Replacements in a minibinder against a bacterial DUF309 domain-containing protein

The target is a bacterial DUF309 domain-containing protein, or possibly one domain of it: MRHEDLQRGIAFFNHGEFLKCHDYFEELIPLVSGQDAEFLHGLIELAAACYHLKQGNVFGARYLLTSAIDLFTPCRPSYQGFDIEGLLAQIERCRLLTDGLEDDEDIGFDESHLPQIHRK

The starting binder is: SLEEILEAIEEKKREIKRATQRIRELLREVADPDISRASRRATNEEIAQLYRRKRQLWREVHAAERQ

Here is the predicted structure of the unmutated complex.
């Protein structure tokens, strides 16, 4: 997998363009295998989780955040030059912040609470 | 047989394509501000199940292609 392609999809994520990030990486999945494929699955599901959080769909987001944690855990502490330990900490905070919230609550998730994927 | 293995791989790839398209539809449905709580919950569960199924299908395809 080319690092430039990875950086482009992650830039969509970091700019809050979660569906663009999701769609971009979905097109790359057939071209990779092994741990690269597992990492891309994690990015796809994290992007979908963040899309849910922006829509106030807390319950759907928690499913996908948990799945993303499982997919990123083998990528610790860093993968392809990105800080995965830091990313996992941010995802866990998102999951904890959604704890006790109900679907259809008027409390929108502030974008400042969403994870950012940093280089290491 | 080799033919049976290749056909199974192609069937899994077709299922992956259908799942990807269905996920895209469901992501758009859950963004509808008028969606009922019950419909949103069912949609969330279907999305989660489709991601799990798709990951498993990709793992099976990659394993079969190494043979």
């Amino acid at each position: 997998m080319r690092h430039e392609d990875l950086q482009r999809g992650i830039a969509f994520f970091n700019h809050g363009e979660f569906l663009k990030c999701h769609d971009y990486f979905e097109e790359l999945i057939p071209l990779v295998s092994g741990q690269d494929a597992e990492f891309l699955h994690g990015l796809i599901e994290l992007a979908a989780a963040c899309y849910h959080l922006k829509q106030g769909n807390v319950f759907g987001a928690r499913y996908l955040l948990t799945s993303a944690i499982d997919l990123f855990t083998p990528c610790r502490p860093s993968y392809q030059g990105f800080d995965i330990e830091g990313l996992l900490a941010q995802i866990e905070r998102c999951r904890l912040l959604t704890d006790g919230l109900e679907d259809d609550e008027d409390i929108g998730f502030d974008e400042s609470h969403l994870p950012q994927i940093h280089r290491k | 047989s080799l033919e049976e293995i290749l056909e199974a791989i192609e069937e899994k790839k077709r299922e992956i394509k259908r799942a990807t398209q269905r996920i895209r539809e469901l992501l758009r449905e859950v963004a509808d501000p008028d969606i009922s709580r019950a419909s949103r919950r069912a949609t969330n569960e279907e999305i989660a199940q489709l991601y799990r199924r798709k990951r498993q299908l990709w793992r099976e395809v990659h394993a079969a292609e190494r043979q």

Every structure and outcome here is a computed prediction, and none comes from a laboratory measurement.

1. Problem: What happens with phenylalanine in place of Tyr51, in the binder's second helix? Solution: Computed binding goes up sharply, and this design becomes the current lead. The tyrosine hydrogen-bonds to the target's His22 and lies against its Ile44, Glu45, Ala48 and Leu64. Phenylalanine gives up the hydrogen bond but keeps the last three neighbours, while binder Leu27 gains a backbone hydrogen bond to the target's own Tyr51. This partly nonpolar pocket probably suits a ring with no hydroxyl to bury.

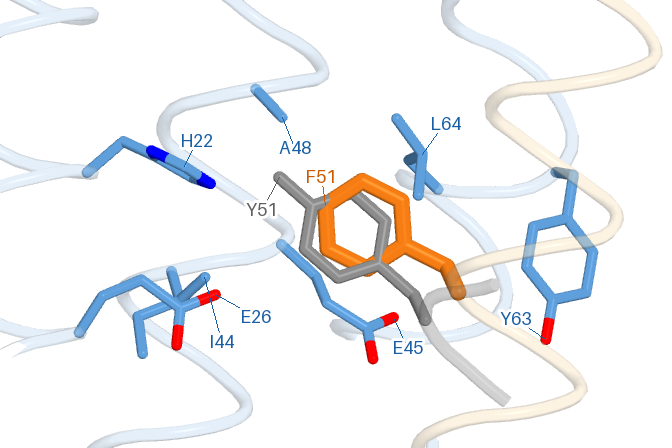
Phenylalanine (new, orange) in place of binder Tyr51 (old, gray), with target residues in blue, including His22, Glu45, Ala48 and Leu64. Throughout, dashed lines are the polar contacts of just the one model drawn; the text goes by what most predictions agree on, which may be fewer bonds.

2. Problem: How does threonine in place of Val30, in the binder's first helix, fare? Solution: It scores below the current lead and is dropped. Valine only grazes the target around His52. The similarly shaped but more polar threonine rests against that histidine, yet binder Leu27 loses its backbone hydrogen bond to target Tyr51, which may be a cost in this particular design.

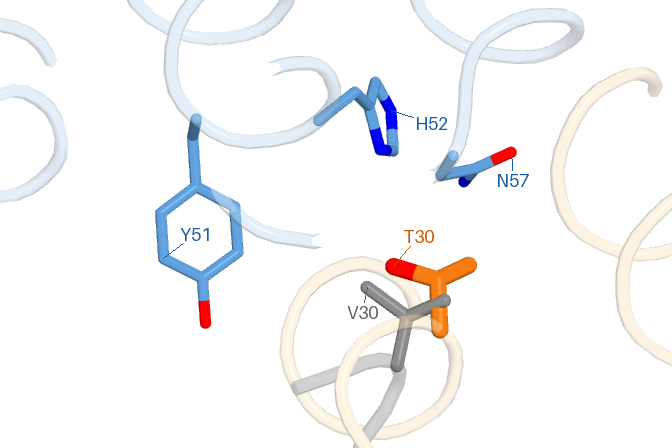
Threonine in place of binder Val30, near target Tyr51, His52 and Asn57.

3. Problem: What does glutamate in place of Ala31, in the binder's first helix, do? Solution: The predicted effect is strongly negative. Alanine sits against target Tyr51. Glutamate adds a hydrogen bond to that tyrosine, but the one from binder Leu27's backbone disappears. A long, charged side chain may pay more to shed its water here than the new bond returns.

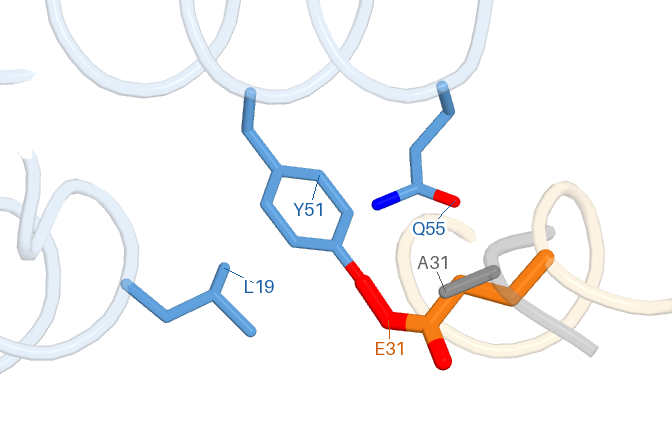
Glutamate in place of binder Ala31, with target Leu19, Tyr51 and Gln55.

4. Problem: What follows from lysine in place of His62, late in the binder's second helix? Solution: The replacement is predicted to be harmless, and the current lead stays. Histidine has no lasting target contact in this lead, whereas lysine hydrogen-bonds to the backbone of target Pro30 and Val32. Such bonds at an interface's edge may gain little over bonds to water.

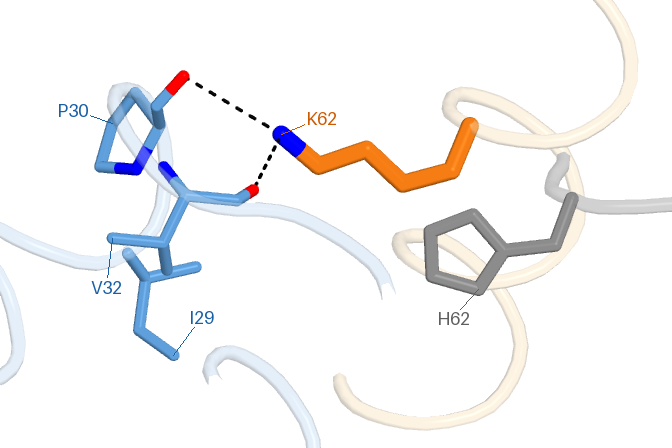
Lysine in place of binder His62, beside target Ile29, Pro30 and Val32.

5. Problem: How does the binder respond to valine in place of its Ala48, in the second helix? Solution: It is far less likely to bind, by the model. Both side chains lean on target Tyr63, so the contacts do not explain the fall. Valine branches right beside the backbone, a shape that may fit this spot poorly.

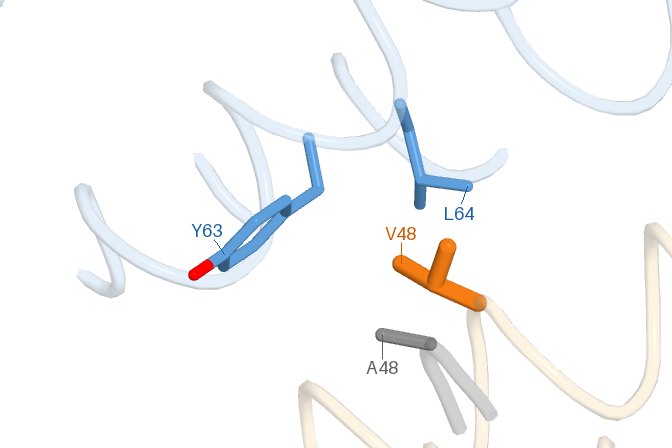
Valine in place of binder Ala48, with target Tyr63 and Leu64.

6. Problem: What about proline in place of the same binder Ala48? Solution: The design scores above the current lead and takes over. Proline keeps alanine's contact with target Tyr63 and adds the adjacent Leu64, while binder Phe51 now meets target His22, though a few other contacts lapse. Proline often disrupts helices, but here its compact ring seems to suit the nonpolar surface.

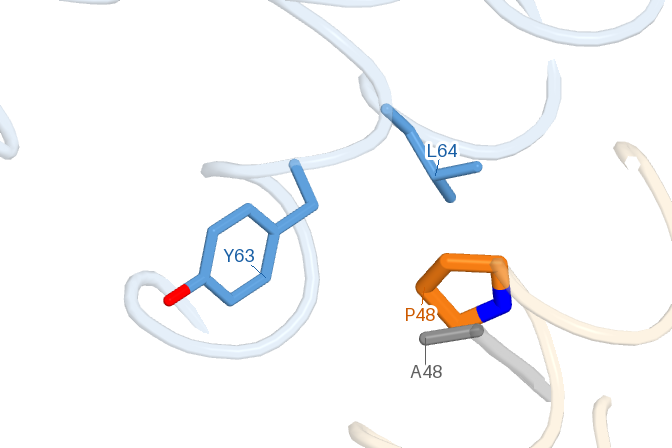
Proline in place of binder Ala48, with target Tyr63 and Leu64.

7. Problem: What if the binder's first helix has glutamine in place of Leu6, serine in place of Thr20 and glutamate in place of Arg28? Solution: Computed binding holds about level, and none is kept. Position 6 stays clear of the target, position 20 still only brushes target Glu26, and Glu28 just reaches target Tyr51. These positions appear peripheral.

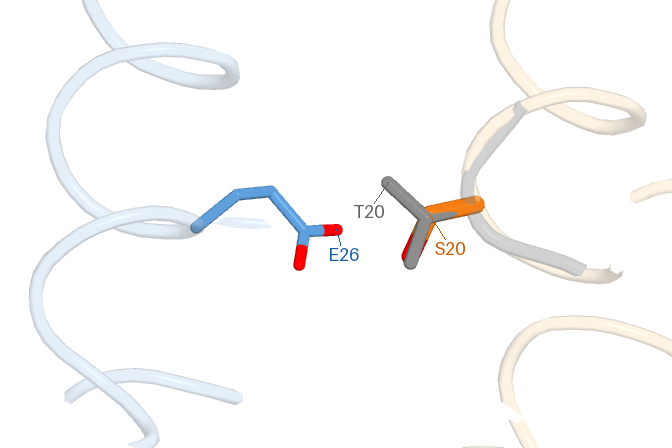
Serine in place of binder Thr20, near target Glu26.

8. Problem: How does the binder do with phenylalanine in place of Leu27, isoleucine in place of Arg37 and valine in place of Ile47? Solution: The combination is predicted to be harmful. In the first helix, Phe27 keeps leucine's hold on target Tyr51 and spreads onto the target's Leu19, His22, Ala48 and His52. In the second, Ile37 loses arginine's contact with target Asp104, and position 47 remains marginal. Removing a positive charge near an aspartate may outweigh the extra packing, but no replacement is isolated.

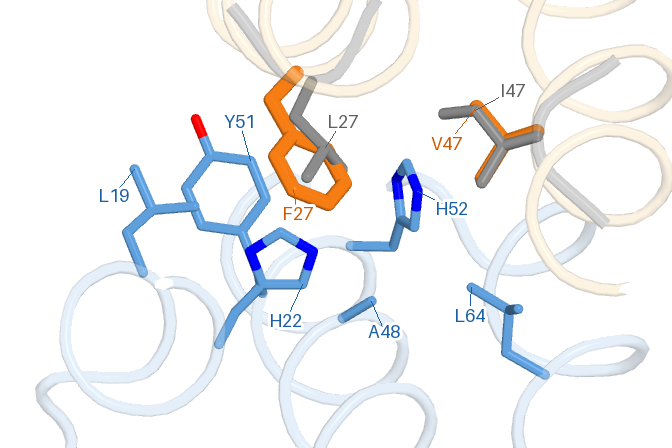
Phenylalanine in place of binder Leu27 and valine in place of Ile47, with target Leu19, His22, Tyr51, His52 and Leu64.

9. Problem: What comes of alanine in place of Asp34, in the loop between the binder's helices? Solution: The predicted effect is neutral, and aspartate stays. Neither side chain steadily touches the target, which probably explains why losing the charge matters little.

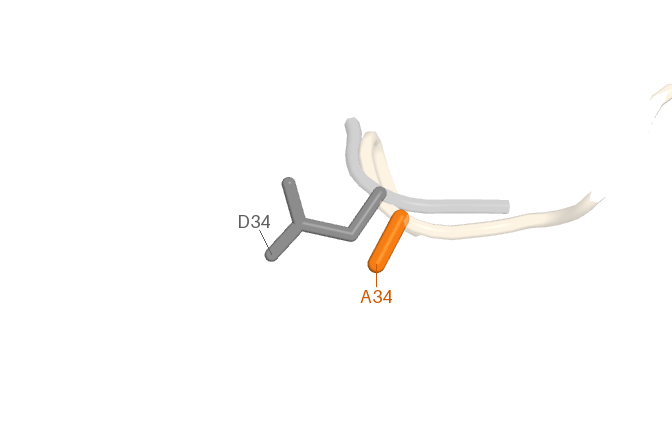
Alanine in place of binder Asp34, with no target residue near enough to show.

10. Problem: What does leucine in place of Arg55, in the binder's second helix, do? Solution: It scores about level with the current lead and is not adopted. Arginine forms a salt bridge with the target's Glu45, hydrogen-bonds to its Ser67 and lies along its His41 and Leu71. Leucine retains only the last two contacts. Nonpolar packing, together with new contacts from the first helix, may offset the lost polar bonds.

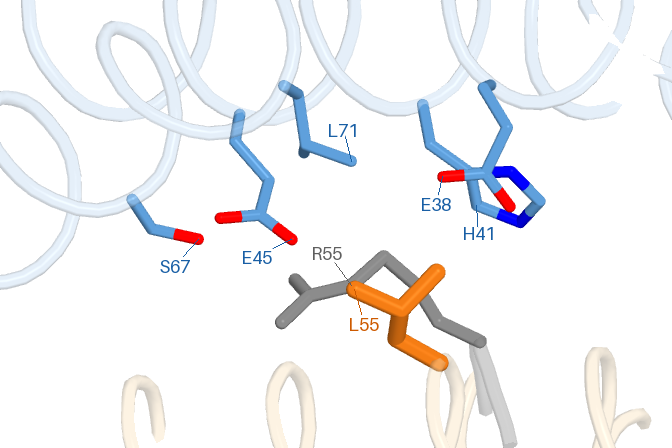
Leucine in place of binder Arg55, with target His41, Glu45, Ser67 and Leu71.

11. Problem: What if the binder's second helix carries leucine in place of Arg37, histidine in place of Asn44 and lysine in place of Arg55? Solution: Computed binding goes down steeply. In the current lead, Arg37 touches target Asp104, Asn44 hydrogen-bonds to target Asn57 and sits against target Gly60, and Arg55 pairs with target Glu45. The variant cannot be placed reliably, so its contacts are unknown. Histidine might crowd the glycine, but any of the three could contribute.

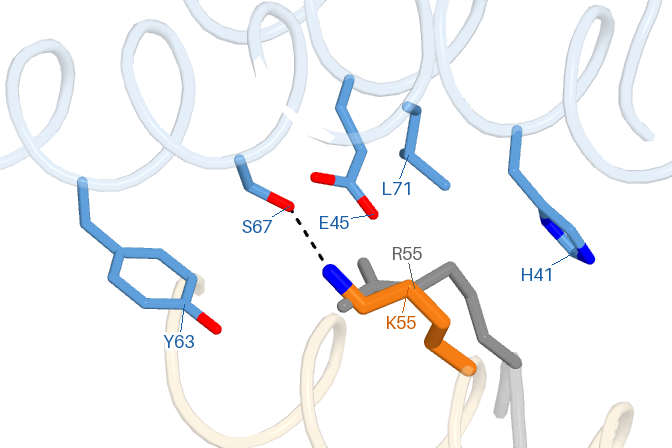
Lysine in place of binder Arg55, with target His41, Glu45, Ser67 and Leu71.

12. Problem: How does the binder fare with isoleucine in place of Arg24, tyrosine in place of Lys54 and valine in place of Arg55? Solution: It scores far below the current lead. The old side chains, spread over both helices, form salt bridges to target Asp23, Glu26 and Glu45 respectively. No dependable arrangement emerges for the new complex. Withdrawing so much positive charge from an acidic surface is a plausible cause.

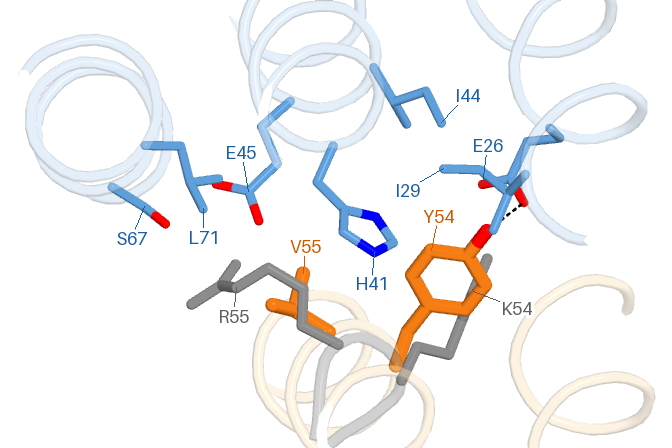
Valine in place of binder Arg55 and tyrosine in place of Lys54, with target Glu26, His41 and Glu45.

13. Problem: What happens to the binder with leucine in place of Val30, methionine in place of Arg41 and leucine in place of Ile47? Solution: The set is predicted to be very harmful. Leu30 touches target His52 as valine does, and Leu47 joins it from the second helix. Met41 loses arginine's salt bridge to target Asp103, and binder Leu27 loses its backbone hydrogen bond. The missing charge or crowding at the histidine could be responsible.

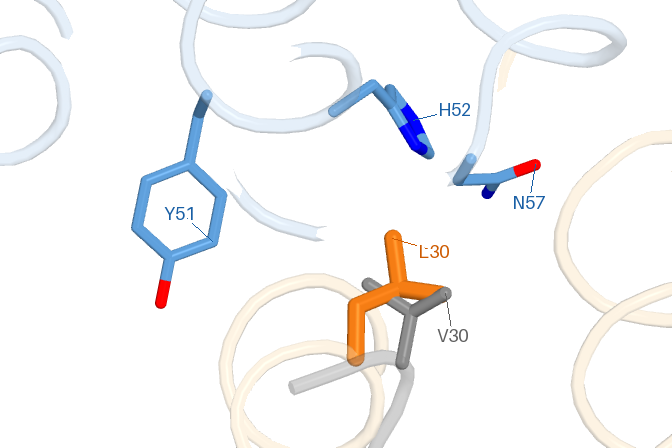
Leucine in place of binder Val30, near target Tyr51, His52 and Asn57.

14. Problem: What if the binder has glutamate in place of both Arg24 and Arg55, and methionine in place of Arg41? Solution: The predicted effect is heavily negative. Arg24, Arg41 and Arg55 pair with target Asp23, Asp103 and Glu45 respectively. The variant's position is too uncertain to read contacts from, but setting acids opposite acids probably turns attraction into repulsion.

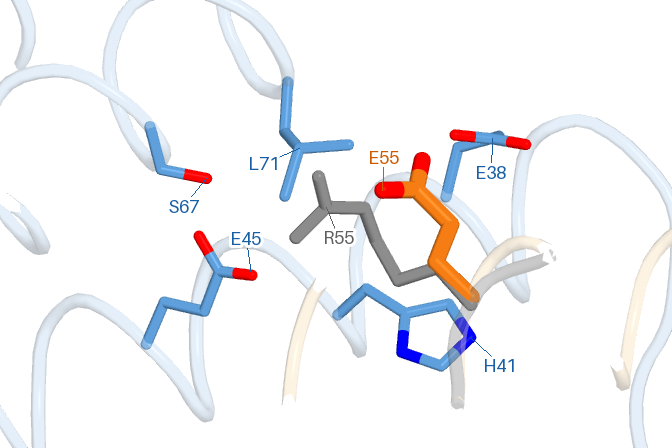
Glutamate in place of binder Arg55, with target Glu38, His41 and Glu45.

15. Problem: How does the binder respond to threonine in place of Val30, methionine in place of Phe51 and phenylalanine in place of Trp58? Solution: It is less likely to bind, by the model. Thr30 stays on target His52. Met51 keeps only target Glu45 from the pocket that phenylalanine fills, and Phe58 holds the target's Ile29 and His41 but loses its Pro30. Reduced aromatic surface is a reasonable suspect, although neither ring is tested alone here.

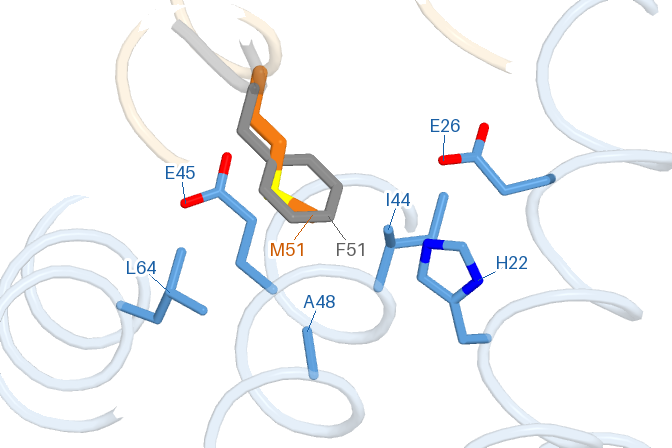
Methionine in place of binder Phe51, with target His22, Ile44, Glu45, Ala48 and Leu64.

16. Problem: What does threonine in place of binder Val30 do alone, now that the current lead carries Pro48? Solution: It is predicted to be harmless, and valine stays. Contact with target His52 persists, while binder Leu27 loses its backbone hydrogen bond and binder Arg40 leaves target Asn57. The same hydrogen bond is lost in round 2, so that loss cannot by itself decide the outcome.

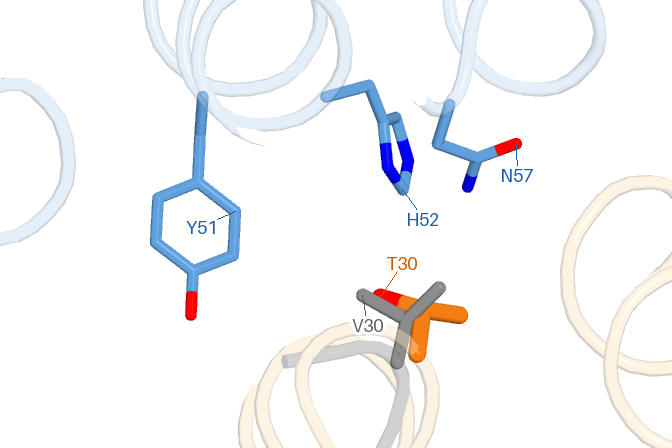
Threonine in place of binder Val30, beside target Tyr51, His52 and Asn57.

17. Problem: What comes of glutamine in place of Arg37, isoleucine in place of Phe51 and methionine in place of Lys54, along the binder's second helix? Solution: Computed binding goes down a long way. The replacements remove the pocket-filling ring and the positive charges facing target Asp104 and Glu26. No trustworthy placement remains, perhaps because shape fit and charge attraction weaken together.

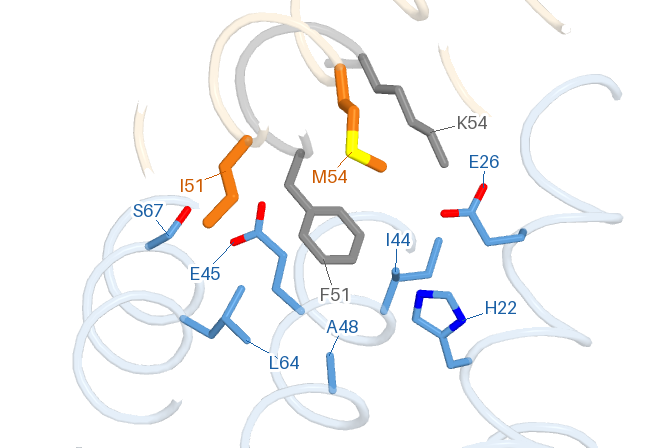
Isoleucine in place of binder Phe51 and methionine in place of Lys54, with target His22, Glu26, Glu45 and Leu64.

18. Problem: How does the binder do with threonine in place of Val30, alanine in place of Thr43 and lysine in place of His62? Solution: The predicted effect is positive, and all three enter the current lead. Histidine here bonds to the backbone of target Val32 and touches target Ser33. Lysine keeps both contacts and adds bonds to the backbone of target Ile29 and Pro30, where carbonyls at a helix end should welcome its charge. Thr30 stays on target His52, binder Leu27 trades its hydrogen bond for contact with target Ala48 and His52, and position 43, in the second helix, remains off the interface. Neither Thr30 nor Lys62 helps alone in earlier rounds, and Ala43 is untested alone, so the credit belongs to the set.

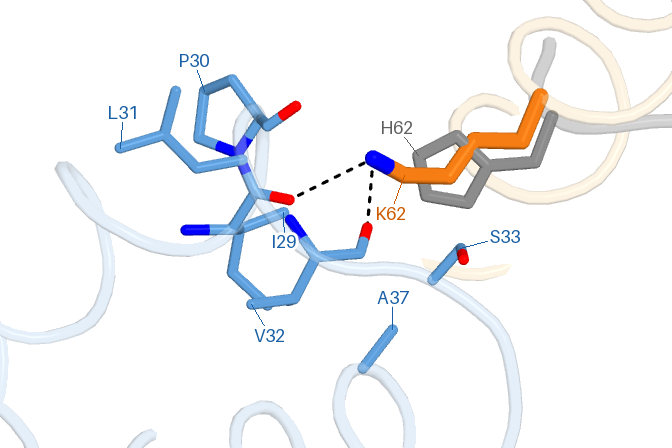
Lysine in place of binder His62, with target Ile29, Pro30, Val32 and Ser33.

19. Problem: What does serine in place of Thr20, in the binder's first helix, do on its own? Solution: Computed binding is essentially unchanged, and threonine stays. Either side chain merely skims target Glu26, so the methyl group seems to matter little, even though binder Arg24 and Leu27 shed some packing.

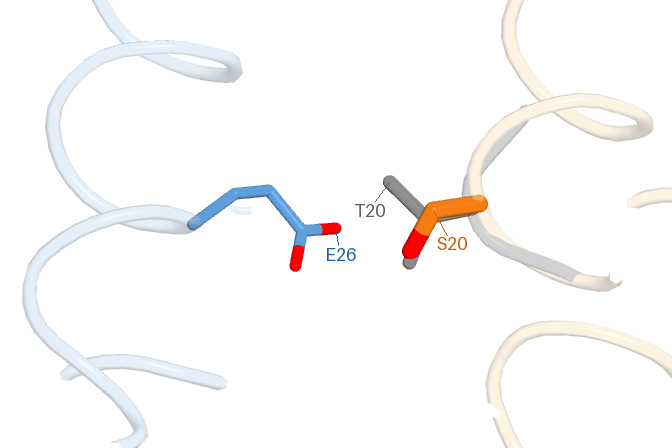
Serine in place of binder Thr20, beside target Glu26.

The best design comes from round 18 and scores far above the start in predicted binding. It carries the replacements Thr30, Ala43, Pro48, Phe51 and Lys62.

Its sequence is: SLEEILEAIEEKKREIKRATQRIRELLRETADPDISRASRRAANEEIPQLFRRKRQLWREVKAAERQ

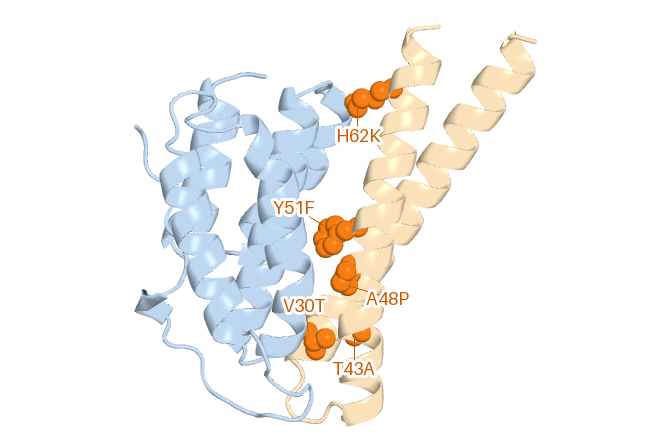
The whole final complex, with the target pale blue, the binder pale orange and side chains that differ from the start as orange spheres.

The predictions favor a nonpolar centre on the binder's second helix. The clearest evidence supports phenylalanine over tyrosine at 51, in the pocket of target His22, Ile44, Glu45, Ala48 and Leu64, and proline at 48, against target Tyr63 and Leu64. Binder Trp58 extends the packing over target Ile29, Pro30 and His41, while binder Leu27, Thr30 and a small Ala31 cover target Tyr51 and His52.

Around this centre, they favor positive side chains facing the target's acids: binder Arg24, Arg37, Arg41 and Lys54 opposite target Asp23, Asp104, Asp103 and Glu26 respectively. Support for these comes from grouped replacements, as it does for binder Asn44 at target Asn57 and binder Lys62 at the target's helix end. Binder position 55 accepts either arginine or leucine.

They disfavor glutamate at binder position 31, valine at 48, and combinations that strip or reverse the positive charges or shrink the aromatic side chains. Additional contacts alone do not ensure better predicted binding.